Scientist: The target is a metalloregulator ArsR/SmtB family transcription factor from Actinomycetota, and the binder is an antibody Fv.
Target sequence, possibly one domain of the protein: MRVFATASRVRLLFALIDGEHTVDELAAIVAMDPSAVSQQLRILRQLRFVATRRDGRRIHYRLHDHHVSELLAAVRHHHEHAARGWSSQGAAASEAKVK
Starting binder, heavy chain then light chain: VH: EVQLQQSGPELVQPGASVKISCKTSGYTFTNYAMHWVKQSHGKSLEWIGGIRSGIGFISYKQSFKDKATLTVDKSSSTAYMELNSLTSEDSAVYYCATLSERYWGQGTLVTVSA VL: DILLTQSPAILSVSPGERVSFSCRASQSVGAALHWFQQRINGSPRLLIEYASRLASGIPSRFSGSGSGTDFTLTINSVESEDIADYYCQQTYNFLFTFGSGTKLEIK

Structure prediction before any mutation:
């Protein structure tokens, strides 16, 4: 749970729910310095919360696996502002009548 | 090559429901959210919601949360949107889009007869 | 919701002219602002992502600038194939919104 104590780190993880992103894209999405984003992503990669894919000179980040999404669902209540409208299908089902 | 193929046009009665499909190919379906967009005739684009099946997250615009239901079938790489309790205000073209909206379906026309 | 206001509603220019499209956000969206082209009877097509990055396959006559609340799409020499509606979109908070659009007409 300490990995989720920082609101900016949690916002980065929720930004990756949409798909793969580069450092510069994530910096734009969360309104942070690219160097600060890069530092946070290095920590998240070491902890296996994010994975990388190289595409030429750019590195794309993604959520490491589906277990990370389960952890994000568990901590959502502590970081609602960082979640930016995403919810787990279980929570979304109660609010959005998901089939 | 990434392709999004939507189901064909629908002509429906008020009060009915319709389910639109968006079949995908050319990318890993579970790695990206699918987004749905409404466009009434001669009007702007309106985001409805998005769903990420690989990790089980979903988001709706507030005005659509009682109108639209987003689902997926991972085995066929197909996303679905169901619209319920149709009125003439729901007549529009509906698009699916993915990979950060770089790829769009061809659109599905829904016409609700008066 | 973050409101995106596009102006003007209609731009009418001659071939070869430079044209600029305006998009203003009701609050800062950083650089998470994107531009789409939609030709008649077509699907939206991504032109510019993250305020200024030209999307793959888009001609270099298109460019984007801005950050925060004020954004501009520019076509430096308009061609007849550029007749279309143009939309901005923000993705800052993942409750995405589109602008009202600007129609480009060629005289």
């Amino acid at each position: 749970m300490r990995v989720f104590a920082t609101a900016s780190r949690v916002r980065l993880l929720f930004a990756l729910i949409d798909g793969e992103h580069t450092v510069d894209e994530l910096a734009a999405i969360v309104a942070m310095d690219p160097s600060a984003v890069s530092q946070q992503l290095r920590i998240l990669r070491q902890l296996r919360f994010v994975a990388t894919r190289r595409d030429g000179r750019r590195i794309h980040y993604r959520l490491h696996d589906h277990h990370v999404s389960e952890l994000l669902a568990a901590v959502r209540h502590h970081h609602e502002h960082a979640a930016r409208g995403w919810s787990s299908q279980g929570a979304a089902a109660s609010e959005a009548k998901v089939k | 090559e990434v392709q999004l193929q939507q189901s064909g046009p629908e002509l429906v009665q008020p009060g009915a429901s319709v389910k639109i499909s968006c079949k995908t190919s050319g990318y890993t379906f579970t790695n990206y959210a699918m987004h749905w967009v409404k466009q009434s005739h001669g009007k702007s684009l309106e985001w409805i919601g998005g769903i990420r099946s690989g990790i089980g997250f979903i988001s709706y615009k507030q005005s659509f949360k009682d109108k639209a239901t987003l689902t997926v079938d991972k085995s066929s790489s197909t996303a679905y949107m169901e619209l319920n309790s149709l009125t003439s205000e729901d007549s529009a073209v509906y698009y699916c889009a993915t990979l950060s909206e770089r790829y769009w379906g061809q659109g599905t026309l829904v016409t609700v007869s008066a | 919701d973050i409101l995106l206001t596009q102006s003007p509603a209609i731009l009418s220019v001659s071939p070869g002219e430079r044209v600029s499209f305006s998009c203003r956000a009701s609050q800062s969206v950083g650089a998470a602002l994107h531009w789409f082209q939609q030709r008649i009877n077509g699907s939206p097509r991504l032109l510019i992502e993250y305020a200024s990055r030209l999307a793959s396959g888009i001609p270099s006559r298109f460019s984007g600038s801005g950050s925060g609340t004020d954004f501009t799409l520019t076509i430096n020499s308009v061609e007849s194939e550029d007749i279309a509606d143009y939309y901005c979109q923000q993705t800052y908070n993942f409750l995405f919104t589109f602008g009202s659009g600007t129609k480009l007409e060629i005289k």
Every structure and every binding outcome discussed here is computed, not measured at the bench. Counting residues straight along each chain, the first step combines heavy R52Y, I55S and I58Y. What do those residues do beforehand?

Colleague: All three sit in heavy CDR2. In the model, Arg52's side chain hydrogen-bonds to the target's backbone at Leu16 and Ile17, Ile55 packs on Ile17 and Ser69, and Ile58 pairs backbone to backbone with Ser87 while resting on Gln89. The triple edit is predicted to diminish binding strongly, so the starting design remains the working design. The model gives no reliable placement for the new side chains. One plausible factor is I55S, which swaps an oily side chain for a small polar one beside the target's Ile17.

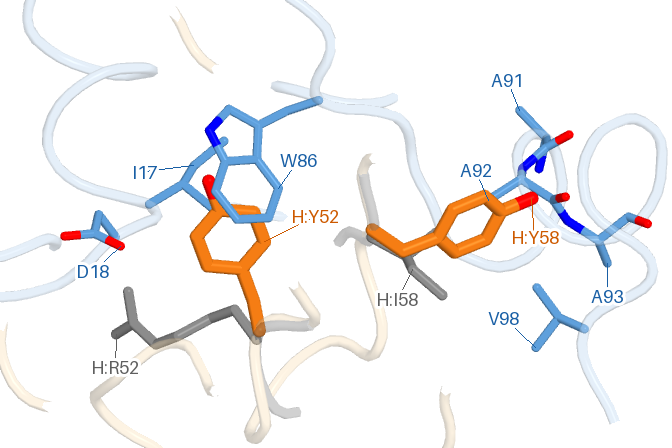
Heavy I58Y and R52Y laid onto the earlier pose, old side chains gray, new ones orange, and target residues including Ile17, Asp18 and Trp86 blue. These views use one predicted model apiece and draw its polar contacts as dashes; the description keeps to bonds found in a majority of the models.

Scientist: Next come heavy F57K, heavy L99G and light Y92F. Which of these residues matters most at the start?

Colleague: By contacts, heavy Phe57, also in CDR2. Its ring lies among the target's Phe14, Ile17, Leu72, Ala73 and Trp86, with Ser69, Ser87 and Ser88 nearby. Heavy Leu99, in CDR3, has no steady contact, and light Tyr92, in CDR3, packs on Ile29 and Ala31. By the score, the variant is far inferior, and the working design is unchanged. Its pose is too uncertain to read new contacts. Lysine would bring a positive charge into a largely oily pocket, which probably hurts, though three edits moved together.

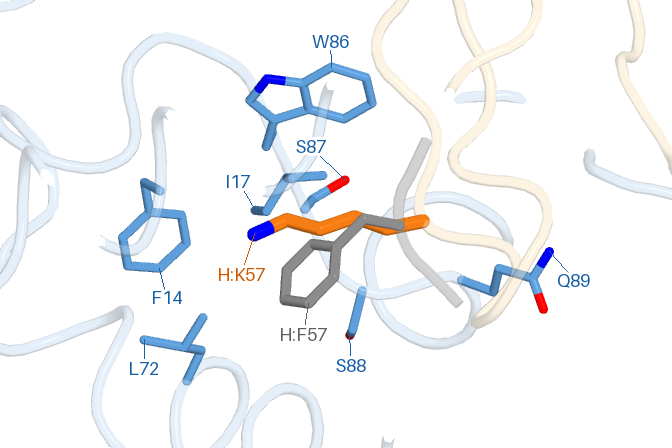
Heavy F57K laid onto the earlier pose, with the target's Phe14, Ile17, Leu72 and Trp86 among the residues drawn.

Scientist: What about heavy G50V with light N93G?

Colleague: Both positions are marginal: heavy Gly50, in CDR2, just reaches the target's Trp86, and light Asn93, in CDR3, just reaches Arg84. The pair is less likely to bind, by the model, and is not kept. Again the new residues can't be placed with confidence. Such slight contacts don't explain the loss, but valine's added bulk near Trp86 may be part of it.

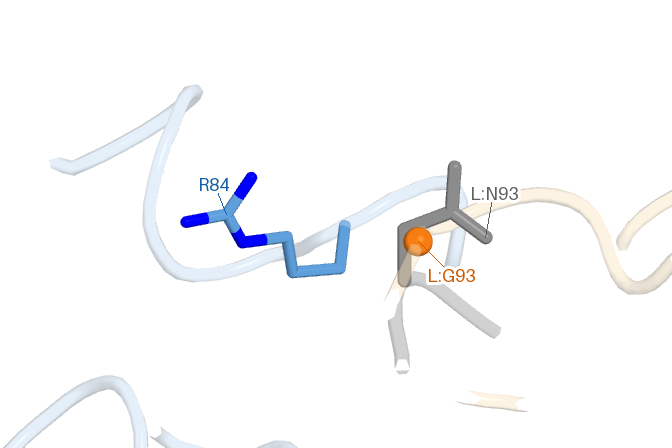
Light N93G laid onto the earlier pose, with the target's Arg84.

Scientist: The next step joins heavy I51Y, light N93S and light F96I. Do they touch much?

Colleague: Very little. Heavy Ile51 grazes the target's Trp86 and Gln89, light Asn93 grazes Arg84, and light Phe96 comes near Asp18. Even so, this is a much poorer predicted binder, and the working design carries on without it. With no trustworthy pose and such faint starting contacts, the size of the drop goes unexplained.

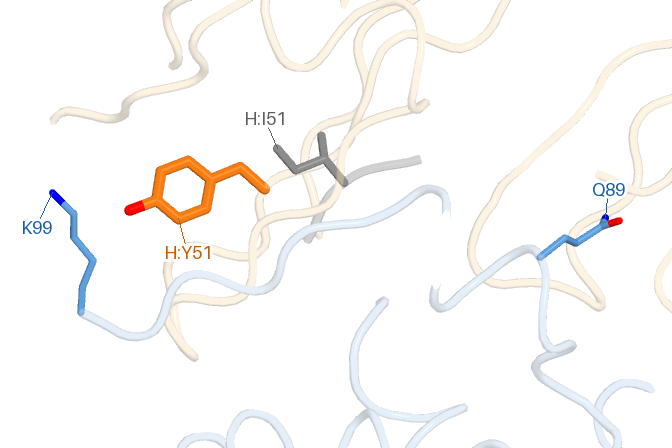
Heavy I51Y, with the target's Gln89 and Lys99.

Scientist: Then light R53H and light N93D. What is Arg53 doing?

Colleague: It sits in light CDR2 and forms a salt bridge with the target's Glu25, despite lying close to the like-charged Arg58. Asn93 still only brushes Arg84. Together the edits are predicted to diminish binding, so neither is adopted. The new contacts are unresolved. Histidine is mostly uncharged at neutral pH, so a weaker attraction to Glu25 is a reasonable inference.

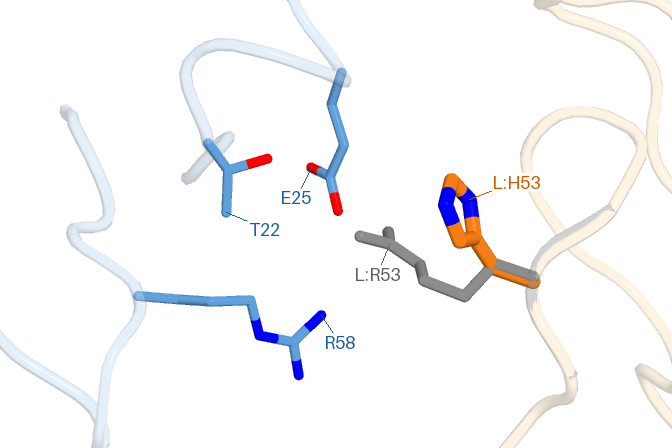
Light R53H laid onto the earlier pose, with the target's Thr22, Glu25 and Arg58.

Scientist: Heavy L99G returns, now with light A32L. Where is Ala32?

Colleague: In light CDR1, lightly touching the target's Ala28 and Ile29; heavy Leu99 still has no steady contact. The combination is inferior by the score and is dropped. The model can't settle the new side chains. Leucine is as oily as that patch, so polarity is not the obvious problem; its larger size might be.

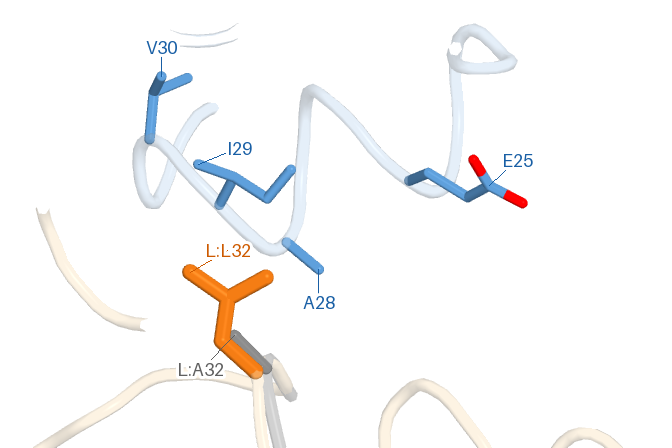
Light A32L laid onto the earlier pose, with the target's Glu25, Ala28, Ile29 and Val30.

Scientist: Would a gentler change at Arg53 fare differently? This step has light R53K with heavy S100G.

Colleague: Arg53 holds the salt bridge to the target's Glu25, and heavy Ser100, in CDR3, hydrogen-bonds to Asp18. The pair is a poorer predicted binder, leaving the working design in place. No dependable new contacts emerge. Lysine keeps the positive charge, so the loss may owe something to S100G, which removes the hydroxyl near Asp18. The step can't separate the two.

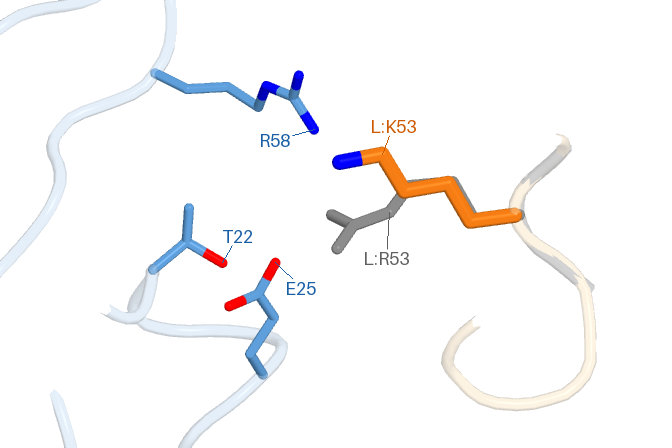
Light R53K laid onto the earlier pose, with the target's Thr22, Glu25 and Arg58.

Scientist: Now heavy R52K, heavy I58D and light Y50H. What is at stake?

Colleague: Arg52 holds the backbone at the target's Leu16 and Ile17, Ile58 pairs with Ser87 and packs on Gln89, and light Tyr50, in CDR2, packs on Glu25, Ala28 and Ile29. By the model, this version is far less likely to bind, and it goes no further. Its interface can't be read reliably. The sharpest chemical change is I58D, an oily side chain traded for a negative charge, so that is a fair suspect, not a proven one.

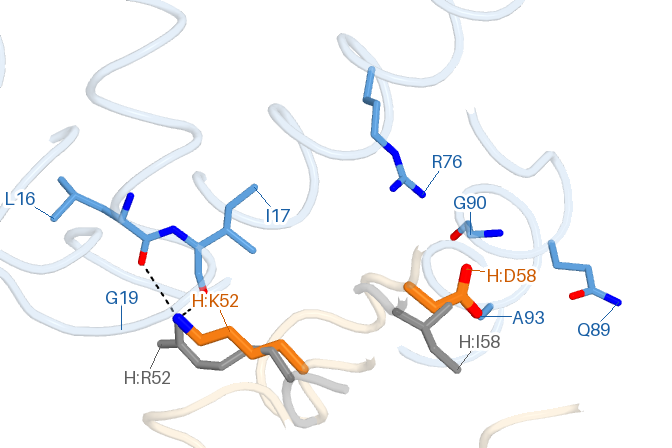
Heavy R52K and I58D, with the target's Leu16, Ile17 and Gln89 among the residues drawn.

Scientist: And heavy Y32Q with heavy G56L?

Colleague: Tyr32, in heavy CDR1, packs on the target's Gly19 and Glu20 and hydrogen-bonds to Glu20. Gly56, in CDR2, pairs backbone to backbone with Gln89. The double edit is predicted to weaken binding, so both positions keep their original residues. The new contacts are again unclear. Glutamine lacks the aromatic ring that covers Gly19 and Glu20, which may contribute.

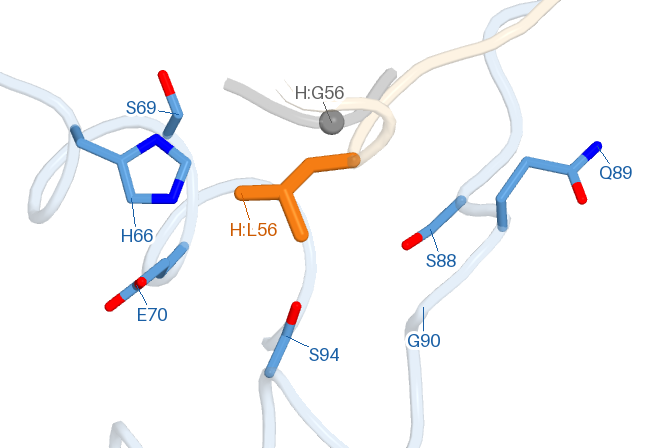
Heavy G56L, with the target's His66, Ser69, Gln89 and Gly90 among the residues drawn.

Scientist: Gly56 changes again: heavy G56P, with heavy S100T and light V29G.

Colleague: Gly56 still pairs with the target's Gln89 and Ser100 still bonds to Asp18, while Val29, in light CDR1, only skims Ala28. This trio is predicted to boost binding and becomes the working design. The binder shifts. Pro56 now lies loosely near Ala73, Arg76, Ala96 and Val98, Thr100 packs on His21, and Gly29 still skims Ala28. Light Ala32 gains packing on Ile29, while light Phe94 gives up Arg84. Threonine's extra methyl may help it cover His21, but the gain belongs to the set.

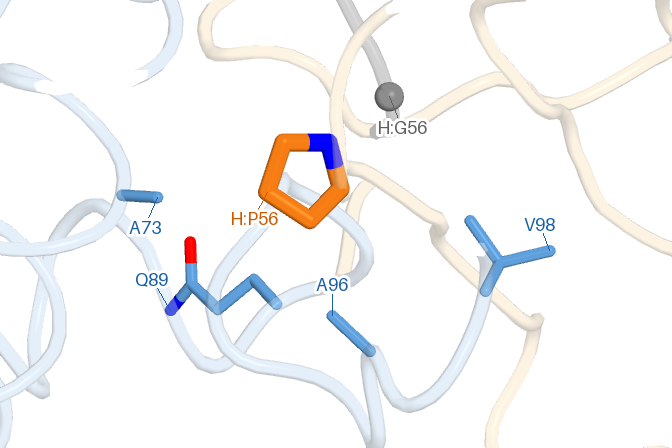
Heavy G56P, with the target's Ala73, Gln89, Ala96 and Val98.

Scientist: From there, heavy S59P and light A31V. What do the old residues touch in the new pose?

Colleague: Only the fringes: Ser59, in heavy CDR2, is near the target's Ala92 and Ser94, and Ala31, in light CDR1, is near Ala28. The variant is a poorer predicted binder, so the working design keeps Ser59 and Ala31. Pro59 now brushes Gln89, and Val31 stays near Ala28. The pose moves, though, and heavy Phe57 loses Leu72 while light Ala32 loses Ile29. Those lost oily contacts are a likely reason.

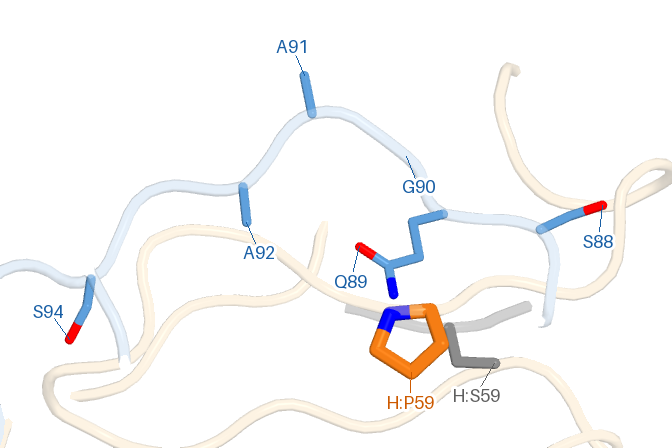
Heavy S59P, with the target's Ser88, Gln89, Ala92 and Ser94 among the residues drawn.

Scientist: Two aromatic positions next, heavy Y32W and light Y50H.

Colleague: Tyr32 packs on the target's Gly19 and Glu20 with a hydrogen bond to Glu20; Tyr50 packs on Glu25, Ala28 and Ile29. By the score the pair is inferior, and it is set aside. Trp32 and His50 keep the same packing partners, but the hydrogen bond to Glu20 is gone. With the shift, Pro56 gains His66 and light Ala31 gains a backbone pairing with Ala28, whereas light Phe94 loses Phe14 and Ala15. That lost oily packing may outweigh the gains.

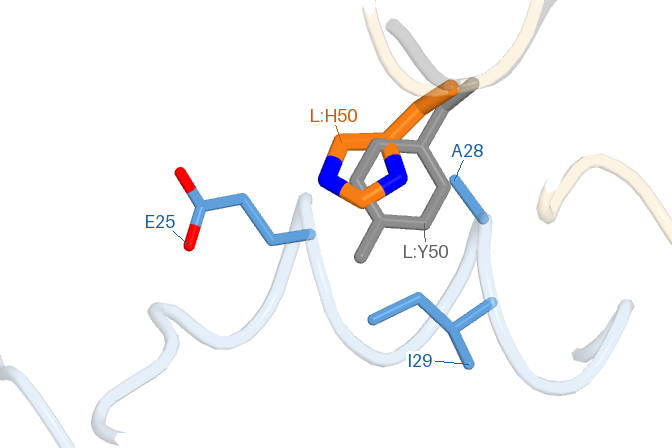
Light Y50H, the old binder laid onto the new pose, with the target's Glu25, Ala28 and Ile29.

Scientist: What if the oily tip of heavy CDR2 becomes polar, with I55Q and F57S?

Colleague: In the working design, Ile55 packs on the target's Ser69, and Phe57 on Phe14, Ile17, Leu72, Ala73 and Arg76. The model puts this version far behind, and both original residues stay. No firm pose is available. Serine is too small and polar to replace the ring's oily packing, which probably accounts for some of the drop.

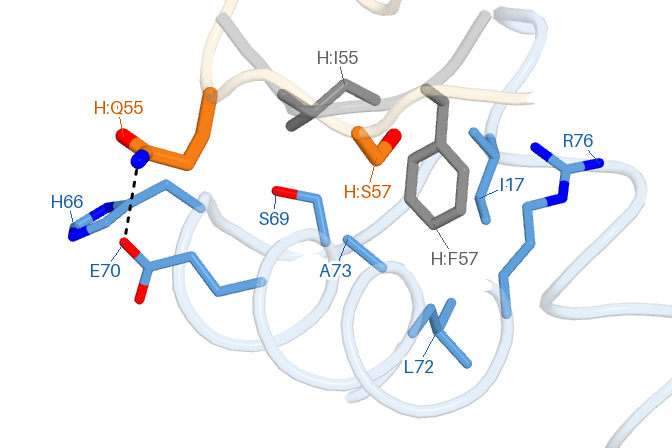
Heavy F57S and I55Q, with the target's Ile17, Ser69, Leu72 and Ala73 among the residues drawn.

Scientist: Heavy L99G comes back once more, beside heavy G54D.

Colleague: Gly54, in CDR2, barely meets the target's His66, and Leu99 has no steady contact. This pair is more likely to bind, by the model, and joins the working design. Asp54 touches nothing steadily, and Gly99 sits lightly by Asp18. Elsewhere, heavy Asn31 packs on Glu20, Thr100's backbone hydrogen-bonds to Asp18, and light Ala31 pairs with Ala28's backbone. Tyr32's bond to Glu20 and Phe94's contact with Ala15 disappear. Glycine's flexibility may let CDR3 settle better, though L99G sat in two losing combinations earlier.

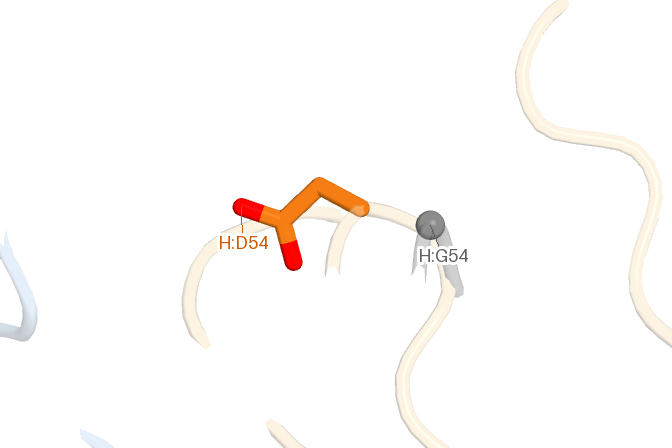
Heavy G54D, with no target residue close enough to be drawn.

Scientist: And heavy S59D with heavy E101N?

Colleague: Ser59 now has no steady contact, while Glu101, in heavy CDR3, sits close to the target's Asp18, negative beside negative. The edited pair is superior by the score and replaces the working design. Asp59 packs on Trp86, Asn101 has no steady contact, and Thr100 adds packing on Gly19. Light Tyr92 loses a hydrogen bond to Arg11. Easing the repulsion at Asp18 is a sensible explanation, though S59D may share the credit.

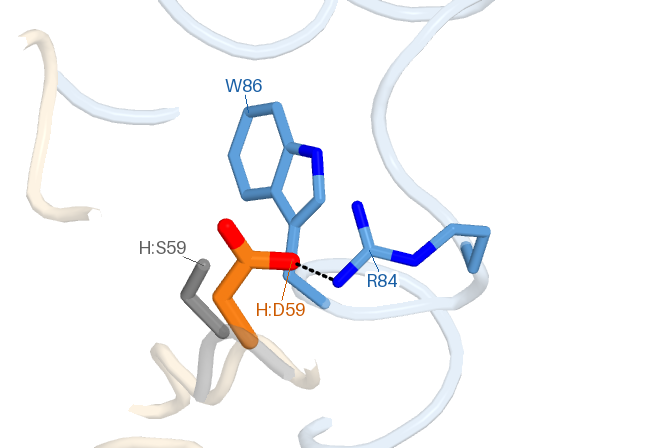
Heavy S59D, the old binder laid onto the new pose, with the target's Arg84 and Trp86.

Scientist: Which design ends up best, and how does it differ from the start?

Colleague: This last one, predicted to bind far better than the start, with moderate confidence in its interface. It carries heavy G54D, G56P, S59D, L99G, S100T and E101N, plus light V29G.
Final binder, heavy chain then light chain: VH: EVQLQQSGPELVQPGASVKISCKTSGYTFTNYAMHWVKQSHGKSLEWIGGIRSDIPFIDYKQSFKDKATLTVDKSSSTAYMELNSLTSEDSAVYYCATGTNRYWGQGTLVTVSA VL: DILLTQSPAILSVSPGERVSFSCRASQSGGAALHWFQQRINGSPRLLIEYASRLASGIPSRFSGSGSGTDFTLTINSVESEDIADYYCQQTYNFLFTFGSGTKLEIK

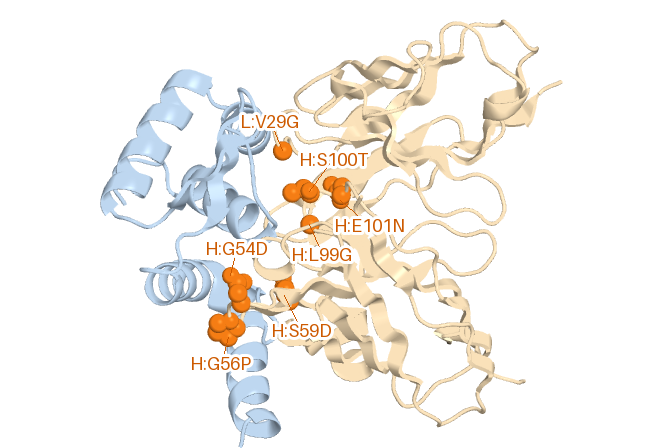
The whole final complex, target pale blue and binder pale orange, with the side chains that differ from the start as orange spheres.

Scientist: So what does this target want from a binder?

Colleague: The predictions favor an oily heavy CDR2 centred on Phe57, which fills the pocket around the target's Phe14, Ile17, Leu72 and Trp86. Lysine and serine there both sat in heavily losing sets. Ile55 and Ile58 also look best left oily, and Arg52 is best kept for its hold on the backbone at Leu16 and Ile17.

Around the acidic Asp18 and Glu20, they favor neutral side chains able to hydrogen-bond: His35 reaches Asp18 and Asn31 reaches Glu20. A small hydroxyl residue suits position 100, where threonine appears in a winning set and glycine in a losing one. Avoid placing negative charge near Asp18. Tyr32 is worth keeping, since glutamine and tryptophan both came with losses.

Glu25 wants positive charge, supplied in the final model by heavy Arg102 and light Arg53. Light Tyr50 suits the neighbouring Ala28 and Ile29, and the small alanines at light 31 and 32 are safer than larger residues. Positions 56 and 59 depend on the exact substitute: proline appears in a gain at 56 but a loss at 59, where aspartate does better. Most edits came in groups, so these are leanings, not isolated effects.